The target is a 3'-5' exonuclease from Lactobacillales, possibly a single domain of it.

Target sequence: MKNKELIYWVDLTGPAVFDEIVRLTIMDINNNVLFNHTFNTKLVDWWYSDLNGIKPEETYNEQQFENYKNKIQTIFNHASKLITFNASTFFLEKQGINLINKQIIDLADPFRVAGDENDTIDNLCTYYGYKLPDNIYSRTGINYAKAINYCWHKMGSNRKA

Starting minibinder sequence: SKEAEKAEILERQRIYMLIEDEEYAKKGKRLEARLERMLAEGEDPEEARADYEAKLKRLDGAKEAMAKRFREVEKRQLAEVDNQ

Co-folded model of the target and the binder:
């Protein structure tokens, strides 16, 4: 229980401290989806729509992050190790999630991949041979979480070899 | 007011451009360090420099594309305020 590993993917409205999480997906290492929601945000229009594939109008009928906070915290409480890509814990912590004493493994960190081919999720996937949908508007948080899980397993397999 | 809404749009644009400029500068320094490491480890200098130049060209293209996108989104958001 305390050594359970989870995968998470975060989409943001933008990169600044006033931005918010607009989508969160949490998955276990067997690809079972534990959480997958977009959120109604205080920002009604944001700059990252064409980067994250989420249009503001898709979120108008969603609940706010705060309404899910206790559920998200309970899911994370069962894990000691969290695997992600390019997702600082800053926004989760700013929005009320306690991640103290968790090992955070970000697959975008320098030197995890030979030749530094992990600067984007697309490059990481290409390096390990994983195919994401070509159209960013067709991609889901589940697509990204599965990609992270696949690449993480490939990293582990290479270390054992 | 329309003036206040436009001022907010322009301020967010300014902040985002500063953040992106800093991030691309960091990525450029990472590429420089990578080249220096490859040369110090005895890699073929022509191959190492070609790799560096290809990655730098890709990075510069991404920076230009991001700047263009921010200008396009800003223009759209300002126009939407005027149409209220």
């Amino acid at each position: 229980m305390k050594n359970k590993e989870l995968i998470y993917w975060v989409d943001l409205t933008g990169p600044a401290v006033f931005d918010e999480i607009v989508r969160l997906t949490i998955m276990d290492i067997n690809n079972n989806v534990l959480f997958n929601h977009t959120f109604n945000t205080k920002l009604v229009d944001w700059w990252y729509s064409d980067l994250n594939g989420i249009k503001p109008e898709e979120t108008y009928n969603e609940q706010q992050f705060e309404n899910y906070k206790n559920k998200i915290q309970t899911i994370f409480n069962h894990a000691s190790k969290l695997i992600t890509f390019n997702a600082s814990t800053f926004f989760l912590e700013k929005q009320g999630i306690n991640l103290i004493n968790k090992q955070i493994i970000d697959l975008a960190d320098p030197f995890r991949v030979a030749g530094d081919e992990n600067d984007t999720i697309d490059n990481l996937c290409t390096y390990y041979g994983y195919k994401l949908p070509d159209n960013i508007y067709s991609r889901t948080g589940i697509n990204y979480a599965k990609a992270i899980n696949y690449c993480w397993h490939k990293m582990g397999s290479n270390r054992k070899a | 007011s329309k003036e206040a809404e436009k001022a907010e749009i322009l301020e967010r644009q300014r902040i985002y451009m500063l953040i992106e400029d800093e991030e691309y500068a960091k990525k450029g320094k990472r590429l420089e360090a990578r080249l220096e490491r490859m040369l110090a480890e005895g890699e073929d200098p022509e191959e190492a420099r070609a790799d560096y130049e290809a990655k730098l060209k890709r990075l510069d293209g991404a920076k230009e594309a991001m700047a263009k996108r921010f200008r396009e989104v800003e223009k759209r958001q300002l126009a939407e305020v005027d149409n209220q």

All structures and binding outcomes described here are computational predictions rather than measurements.

## Variant 1: Y16M + R30V

The prediction marks Y16M + R30V as probably a far worse binder than the starting design, which remains the template, the best design so far. Tyr16, on the binder's first helix, lies against target Pro15, Ala16, Phe18, Asp19 and Trp47 and hydrogen-bonds to Asp19, whereas binder Arg30 has no consistent partner. The variant cannot be placed reliably on the target. Methionine lacks tyrosine's ring and hydroxyl, making Y16M the likelier cause, although the substitutions are not separated.

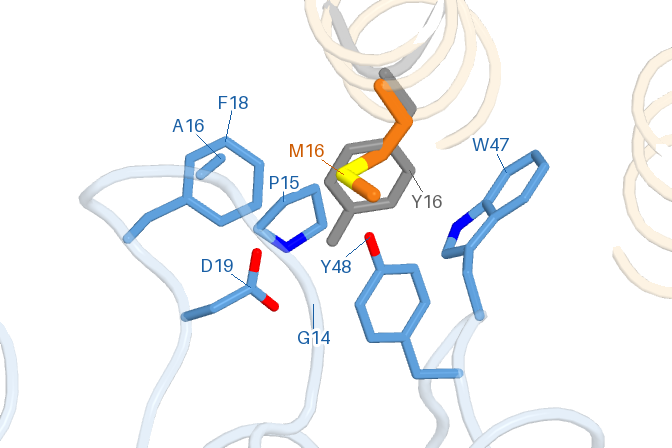
Y16M overlaid on the template's pose near target Pro15, Phe18, Asp19 and Trp47, with the old side chain gray, the new one orange and target residues blue. Here and below, any dashes link polar atoms that lie close in one sampled model; only those that persist from model to model count as bonds in the text.

## Variant 2: K55R + Q77F

If we introduce K55R + Q77F, we see much tighter predicted binding, and this variant becomes the template. Both positions lie on the binder's second helix. Gln77 only grazes target Asp45 and Trp47, while Phe77 rests against both. Position 55 stays peripheral, brushing target Gly115 and Glu117 as lysine, and Gly115 and Asp116 as arginine. Elsewhere, binder Arg12 replaces Arg76 in a salt bridge with target Asp45, and binder Glu80 no longer sits near that like charge. Closer packing and reduced repulsion may both contribute, but neither substitution can be credited alone.

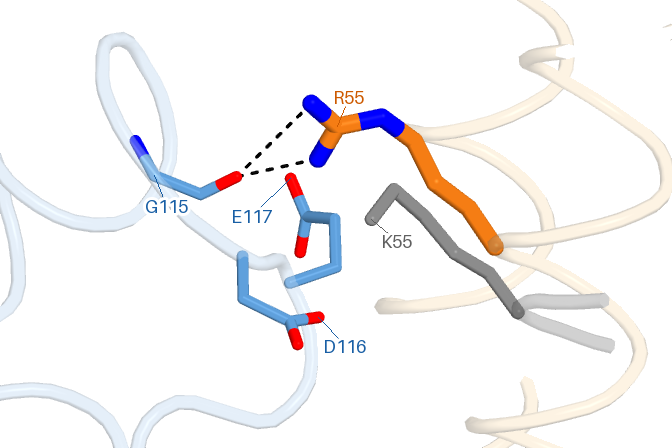
K55R beside target Gly115, Asp116 and Glu117.

## Variant 3: R30D + R58M

With R30D + R58M on the binder, predicted binding is sharply down against the template. There, binder Arg30 touches target Arg112 despite their shared positive charge, and binder Arg58 makes no persistent contact. Aspartate might seem a better neighbor for an arginine, yet no dependable complex emerges. The contacts do not explain this result, and the pair is dropped.

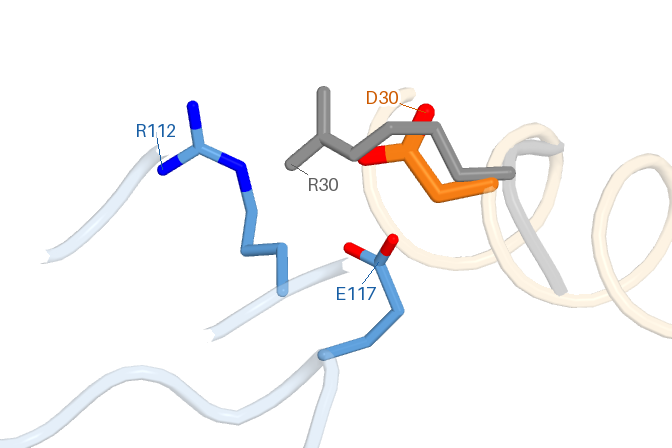
R30D overlaid on the template's pose near target Arg112 and Glu117.

## Variant 4: K27F + F70P

K27F + F70P is computed to be a much poorer binder and is not retained. In the template, binder Lys27 forms a salt bridge with target Asp119, and binder Phe70 leans on target Trp47. The variant's placement is uncertain, but either substitution could be harmful: phenylalanine cannot pair with a carboxylate, and proline removes an aromatic surface while probably distorting the second helix.

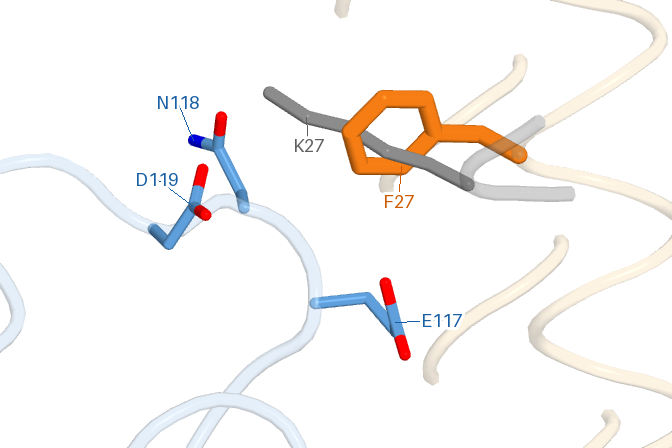
K27F overlaid on the template's pose beside target Glu117, Asn118 and Asp119.

## Variant 5: I15W + K27E

If we introduce I15W + K27E, we see far looser modelled binding, so the template stands. Ile15, on the binder's first helix, contacts target Phe18, where tryptophan may be too bulky. Glutamate at position 27 would turn the attraction to target Asp119 into repulsion. Without a trustworthy bound structure, both explanations remain inferences.

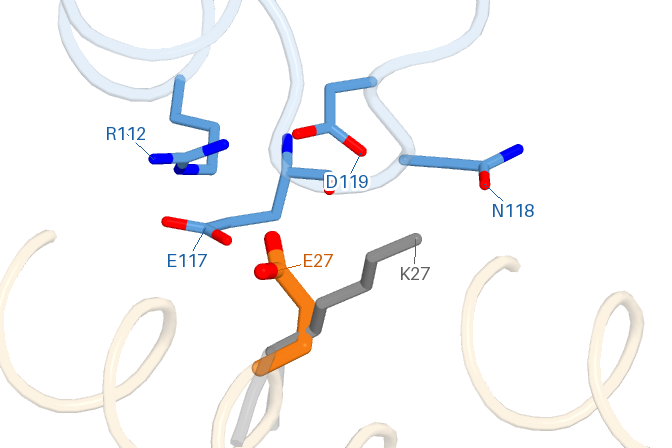
K27E overlaid on the template's pose near target Arg112, Glu117 and Asp119.

## Variant 6: Q13W + K27H

Placing Q13W + K27H on the binder takes expected binding far below that of the template, which is kept. Binder Gln13 hydrogen-bonds to target Trp47, and tryptophan replaces its amide with a large ring system. Histidine, shorter than lysine and mostly uncharged, is unlikely to sustain the salt bridge to target Asp119. Both polar links may be lost, though the variant's contacts cannot be assigned.

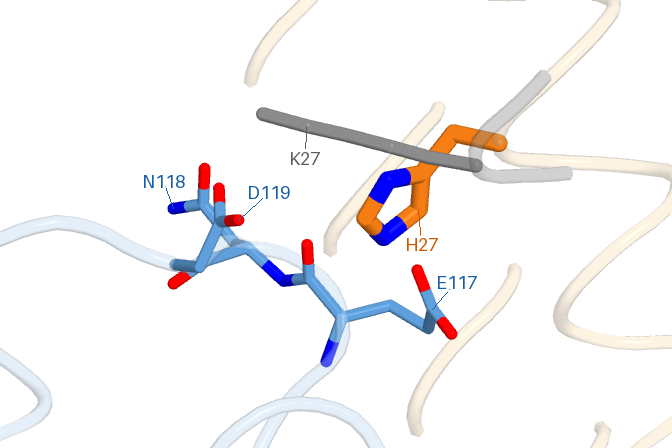
K27H overlaid on the template's pose beside target Glu117, Asn118 and Asp119.

## Variant 7: Y16L + R55Q

The prediction marks Y16L + R55Q as probably a far weaker binder, and it is set aside. Leucine is hydrophobic, but offers neither the flat ring that binder Tyr16 presents to target Pro15, Ala16, Phe18 and Trp47 nor a hydroxyl for target Asp19. Binder Arg55 only skims target Gly115 and Asp116. Position 16 is thus the more plausible cause, although no clear binding mode is obtained.

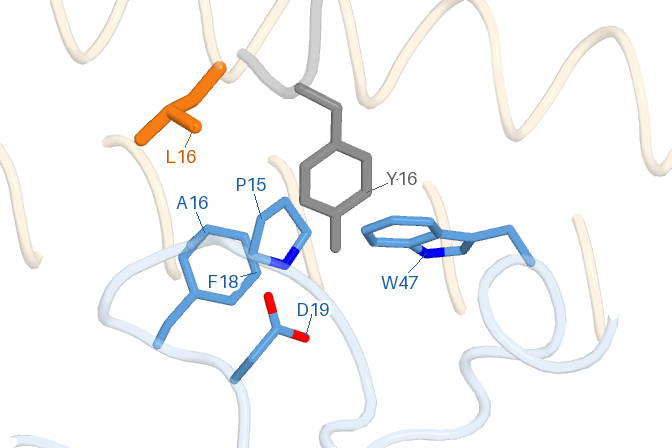
Y16L among target Pro15, Ala16, Phe18, Asp19 and Trp47.

## Variant 8: Y16I + R58M

If we introduce Y16I + R58M, predicted binding loosens greatly, and the template is unchanged. The variant finds no convincing position on the target. Isoleucine cannot reproduce the hydrogen bond from binder Tyr16 to target Asp19, and its branched shape may fit poorly where the ring lay. Binder Arg58 has no stable partner in the template, but R58M also occurs in variant 3, so it cannot be assumed harmless.

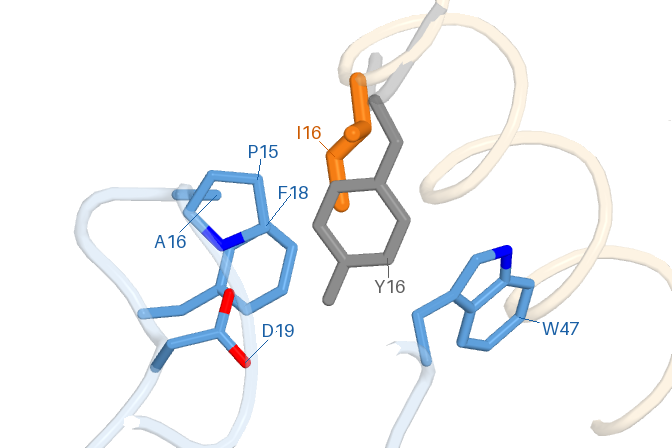
Y16I overlaid on the template's pose among target Pro15, Phe18, Asp19 and Trp47.

## Variant 9: R12H + R55D

With R12H + R55D on the binder, computed binding is steeply down against the template, and neither substitution is kept. Binder Arg12 lies along target Phe18 and Trp47, forms a salt bridge with target Asp45 and hydrogen-bonds to its backbone. His12 retains only the Phe18 contact. Meanwhile, binder Asp55 replaces a lightly engaged arginine with a negative charge near target Glu117. Both changes plausibly weaken the charge match with this acidic surface.

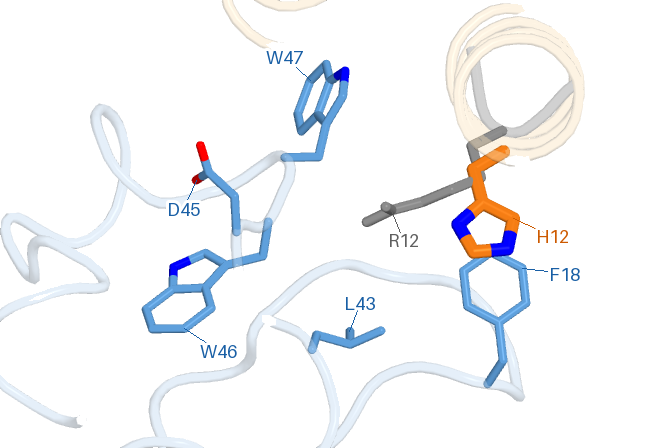
R12H near target Phe18, Asp45 and Trp47.

## Variant 10: K27Y + R76H

K27Y + R76H is expected to be a much worse binder and is not carried forward. Tyrosine lacks the charge with which binder Lys27 engages target Asp119. Binder Arg76 makes only glancing contact with target Asp50, although histidine could also reduce longer-range attraction there. The variant's bound geometry is too uncertain to confirm either effect.

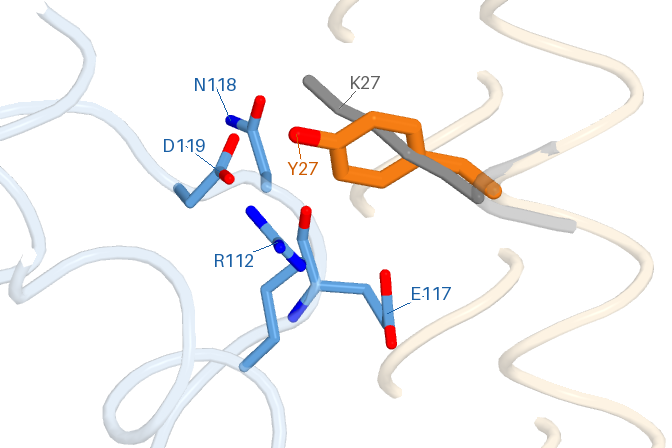
K27Y overlaid on the template's pose near target Arg112, Glu117 and Asp119.

## Variant 11: R69H + R76A

If we introduce R69H + R76A, we see far weaker predicted binding, and the template holds. On the binder's second helix, Arg69 rests against target Asp50 and Leu51, with Arg76 just reaching Asp50. No reliable arrangement is found for the variant. Shortening both side chains and removing their charges may leave this short target helix poorly covered.

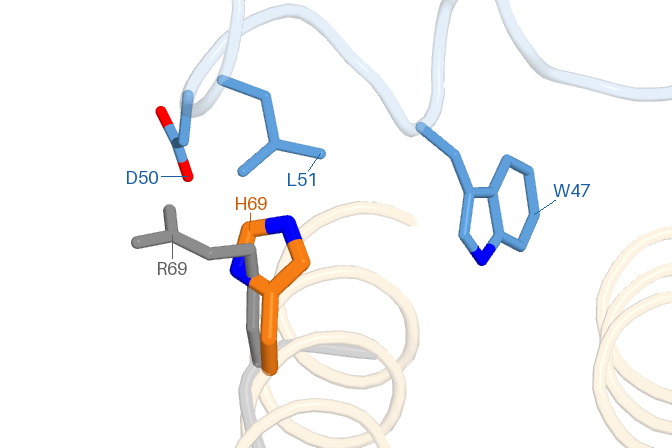
R69H overlaid on the template's pose beside target Trp47, Asp50 and Leu51.

## Variant 12: K27F + R76K

Placing K27F + R76K on the binder sends modelled binding far below the template's, and the pair is discarded. Lysine preserves the positive charge near target Asp50, whereas phenylalanine removes the charge paired with target Asp119. The complex is again ill-defined, but the conservative nature of R76K points toward the loss of binder Lys27 as the larger factor.

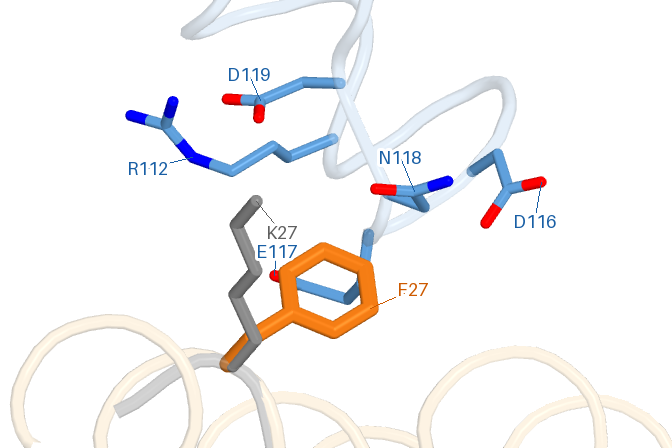
K27F overlaid on the template's pose near target Arg112, Asp116, Glu117 and Asp119.

## Variant 13: Y16L + I19F

The prediction marks Y16L + I19F as probably a worse binder, so the template stays. Binder Leu16 still touches target Pro15, Phe18 and Trp47, but loses tyrosine's contact with Ala16 and its hydrogen bond to Asp19. One helical turn away, binder Ile19 covers target Pro15 and Ala16, while Phe19 shifts to Ala16 and Val17. The decline is smaller than in variant 7, which shares Y16L. Phe19 may partly compensate, or R55Q may carry its own cost there.

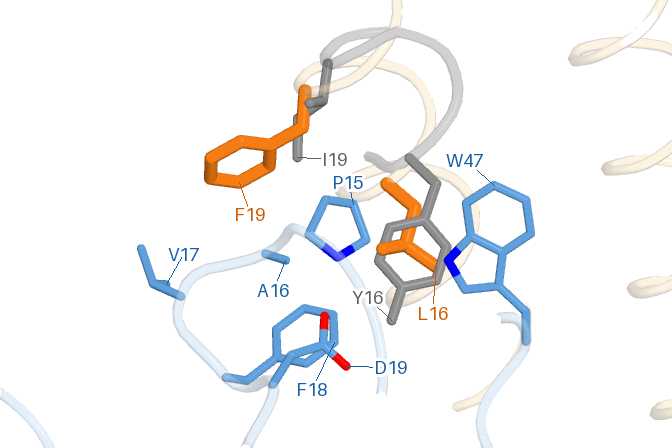
Y16L + I19F among target Pro15, Ala16, Val17, Phe18, Asp19 and Trp47.

## Variant 14: F77Q + E80R

If we introduce F77Q + E80R, we see tighter predicted binding, and this variant becomes the template. Binder Glu80 has no lasting contact, whereas Arg80 lies against target Val44 and forms a salt bridge with target Asp45. Position 77 returns to glutamine yet stays packed against target Asp45 and Trp47, so a ring appears unnecessary in this setting. Binder Arg76 regains its salt bridge to Asp45 and hydrogen-bonds to target Ser49, while binder Arg12 gives up its own bridge. Better charge pairing is a plausible explanation, though the substitutions are tested together.

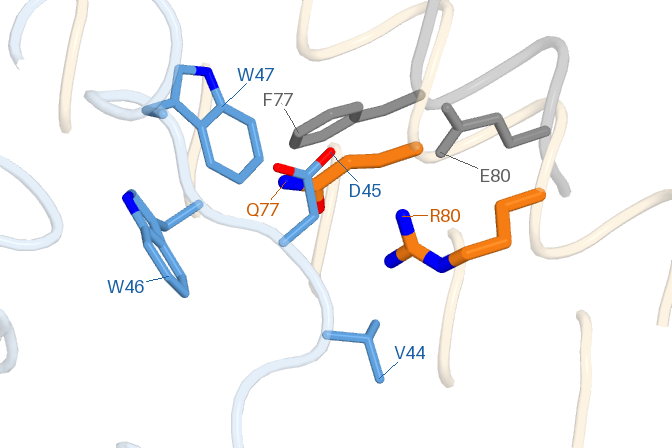
F77Q + E80R beside target Val44, Asp45, Trp46 and Trp47.

## Variant 15: R12L + Y16K

With R12L + Y16K on the binder, predicted binding is sharply down against the new template, which is retained. Binder Leu12 keeps arginine's contact with target Phe18 but loses Trp47. Binder Lys16 still reaches target Pro15, Phe18 and Trp47, loses Ala16, and exchanges the hydrogen bond to Asp19 for a salt bridge. Binder Glu20 gains contact with target Pro15 and a hydrogen bond to target Tyr48, while binder Gln77 loses its packing against target Asp45. The new interactions apparently cannot offset the loss of the tyrosine and arginine.

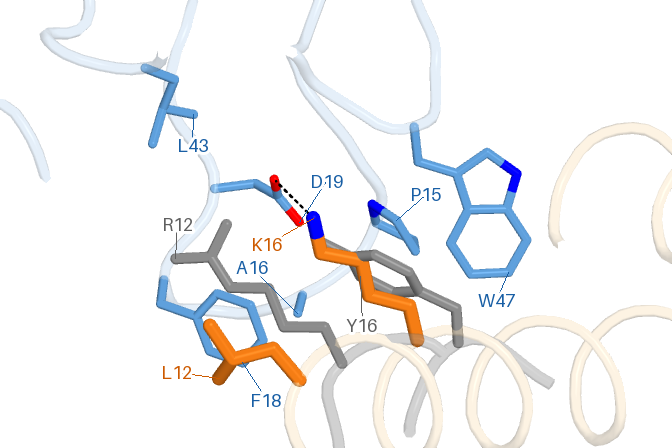
R12L + Y16K near target Pro15, Phe18, Asp19 and Trp47.

## What the target wants from a binder

The best design overall is variant 14, which differs from the start by K55R + E80R and is predicted to bind far better, with a confidently modelled interface.

Final sequence: SKEAEKAEILERQRIYMLIEDEEYAKKGKRLEARLERMLAEGEDPEEARADYEARLKRLDGAKEAMAKRFREVEKRQLARVDNQ

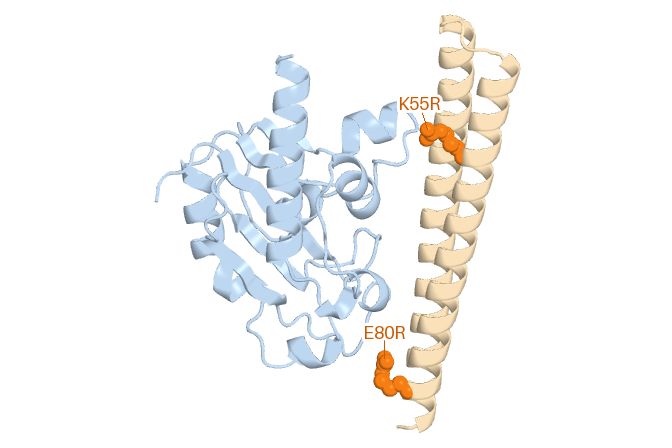
The whole final complex, with the target pale blue, the binder pale orange and the K55R + E80R side chains as orange spheres.

The predictions favor a binder that covers the target's exposed hydrophobic loop residues and meets the surrounding acids with positive charge. On the binder's first helix, Tyr16 supplies a ring for target Pro15, Ala16, Phe18 and Trp47 and a hydroxyl for Asp19, and every variant replacing it fares worse. Binder Ile15 and Ile19 add aliphatic packing, Arg12 spans target Phe18 and Trp47, and Gln13 offers Trp47 a hydrogen bond. On the second helix, hydrophobic Phe70 and Val73 also enclose target Trp47, while the long side chains of Met66 and Arg69 cover target Leu51.

Around this core, long basic side chains are favored. Binder Arg76 pairs with target Asp45 and Asp50, Arg80 with target Asp45, and Arg58 with target Glu117. Binder Lys27 also seems worth keeping, since every variant lacking it fares far worse, although its bridge to target Asp119 is not among the final contacts.

The predictions disfavor aliphatic or basic replacements for binder Tyr16, proline within the second helix, acidic residues facing target Glu117 or Asp119, and the removal of basic side chains at the rim. Because every variant changes two positions, these preferences are firmer as a pattern than for any single residue.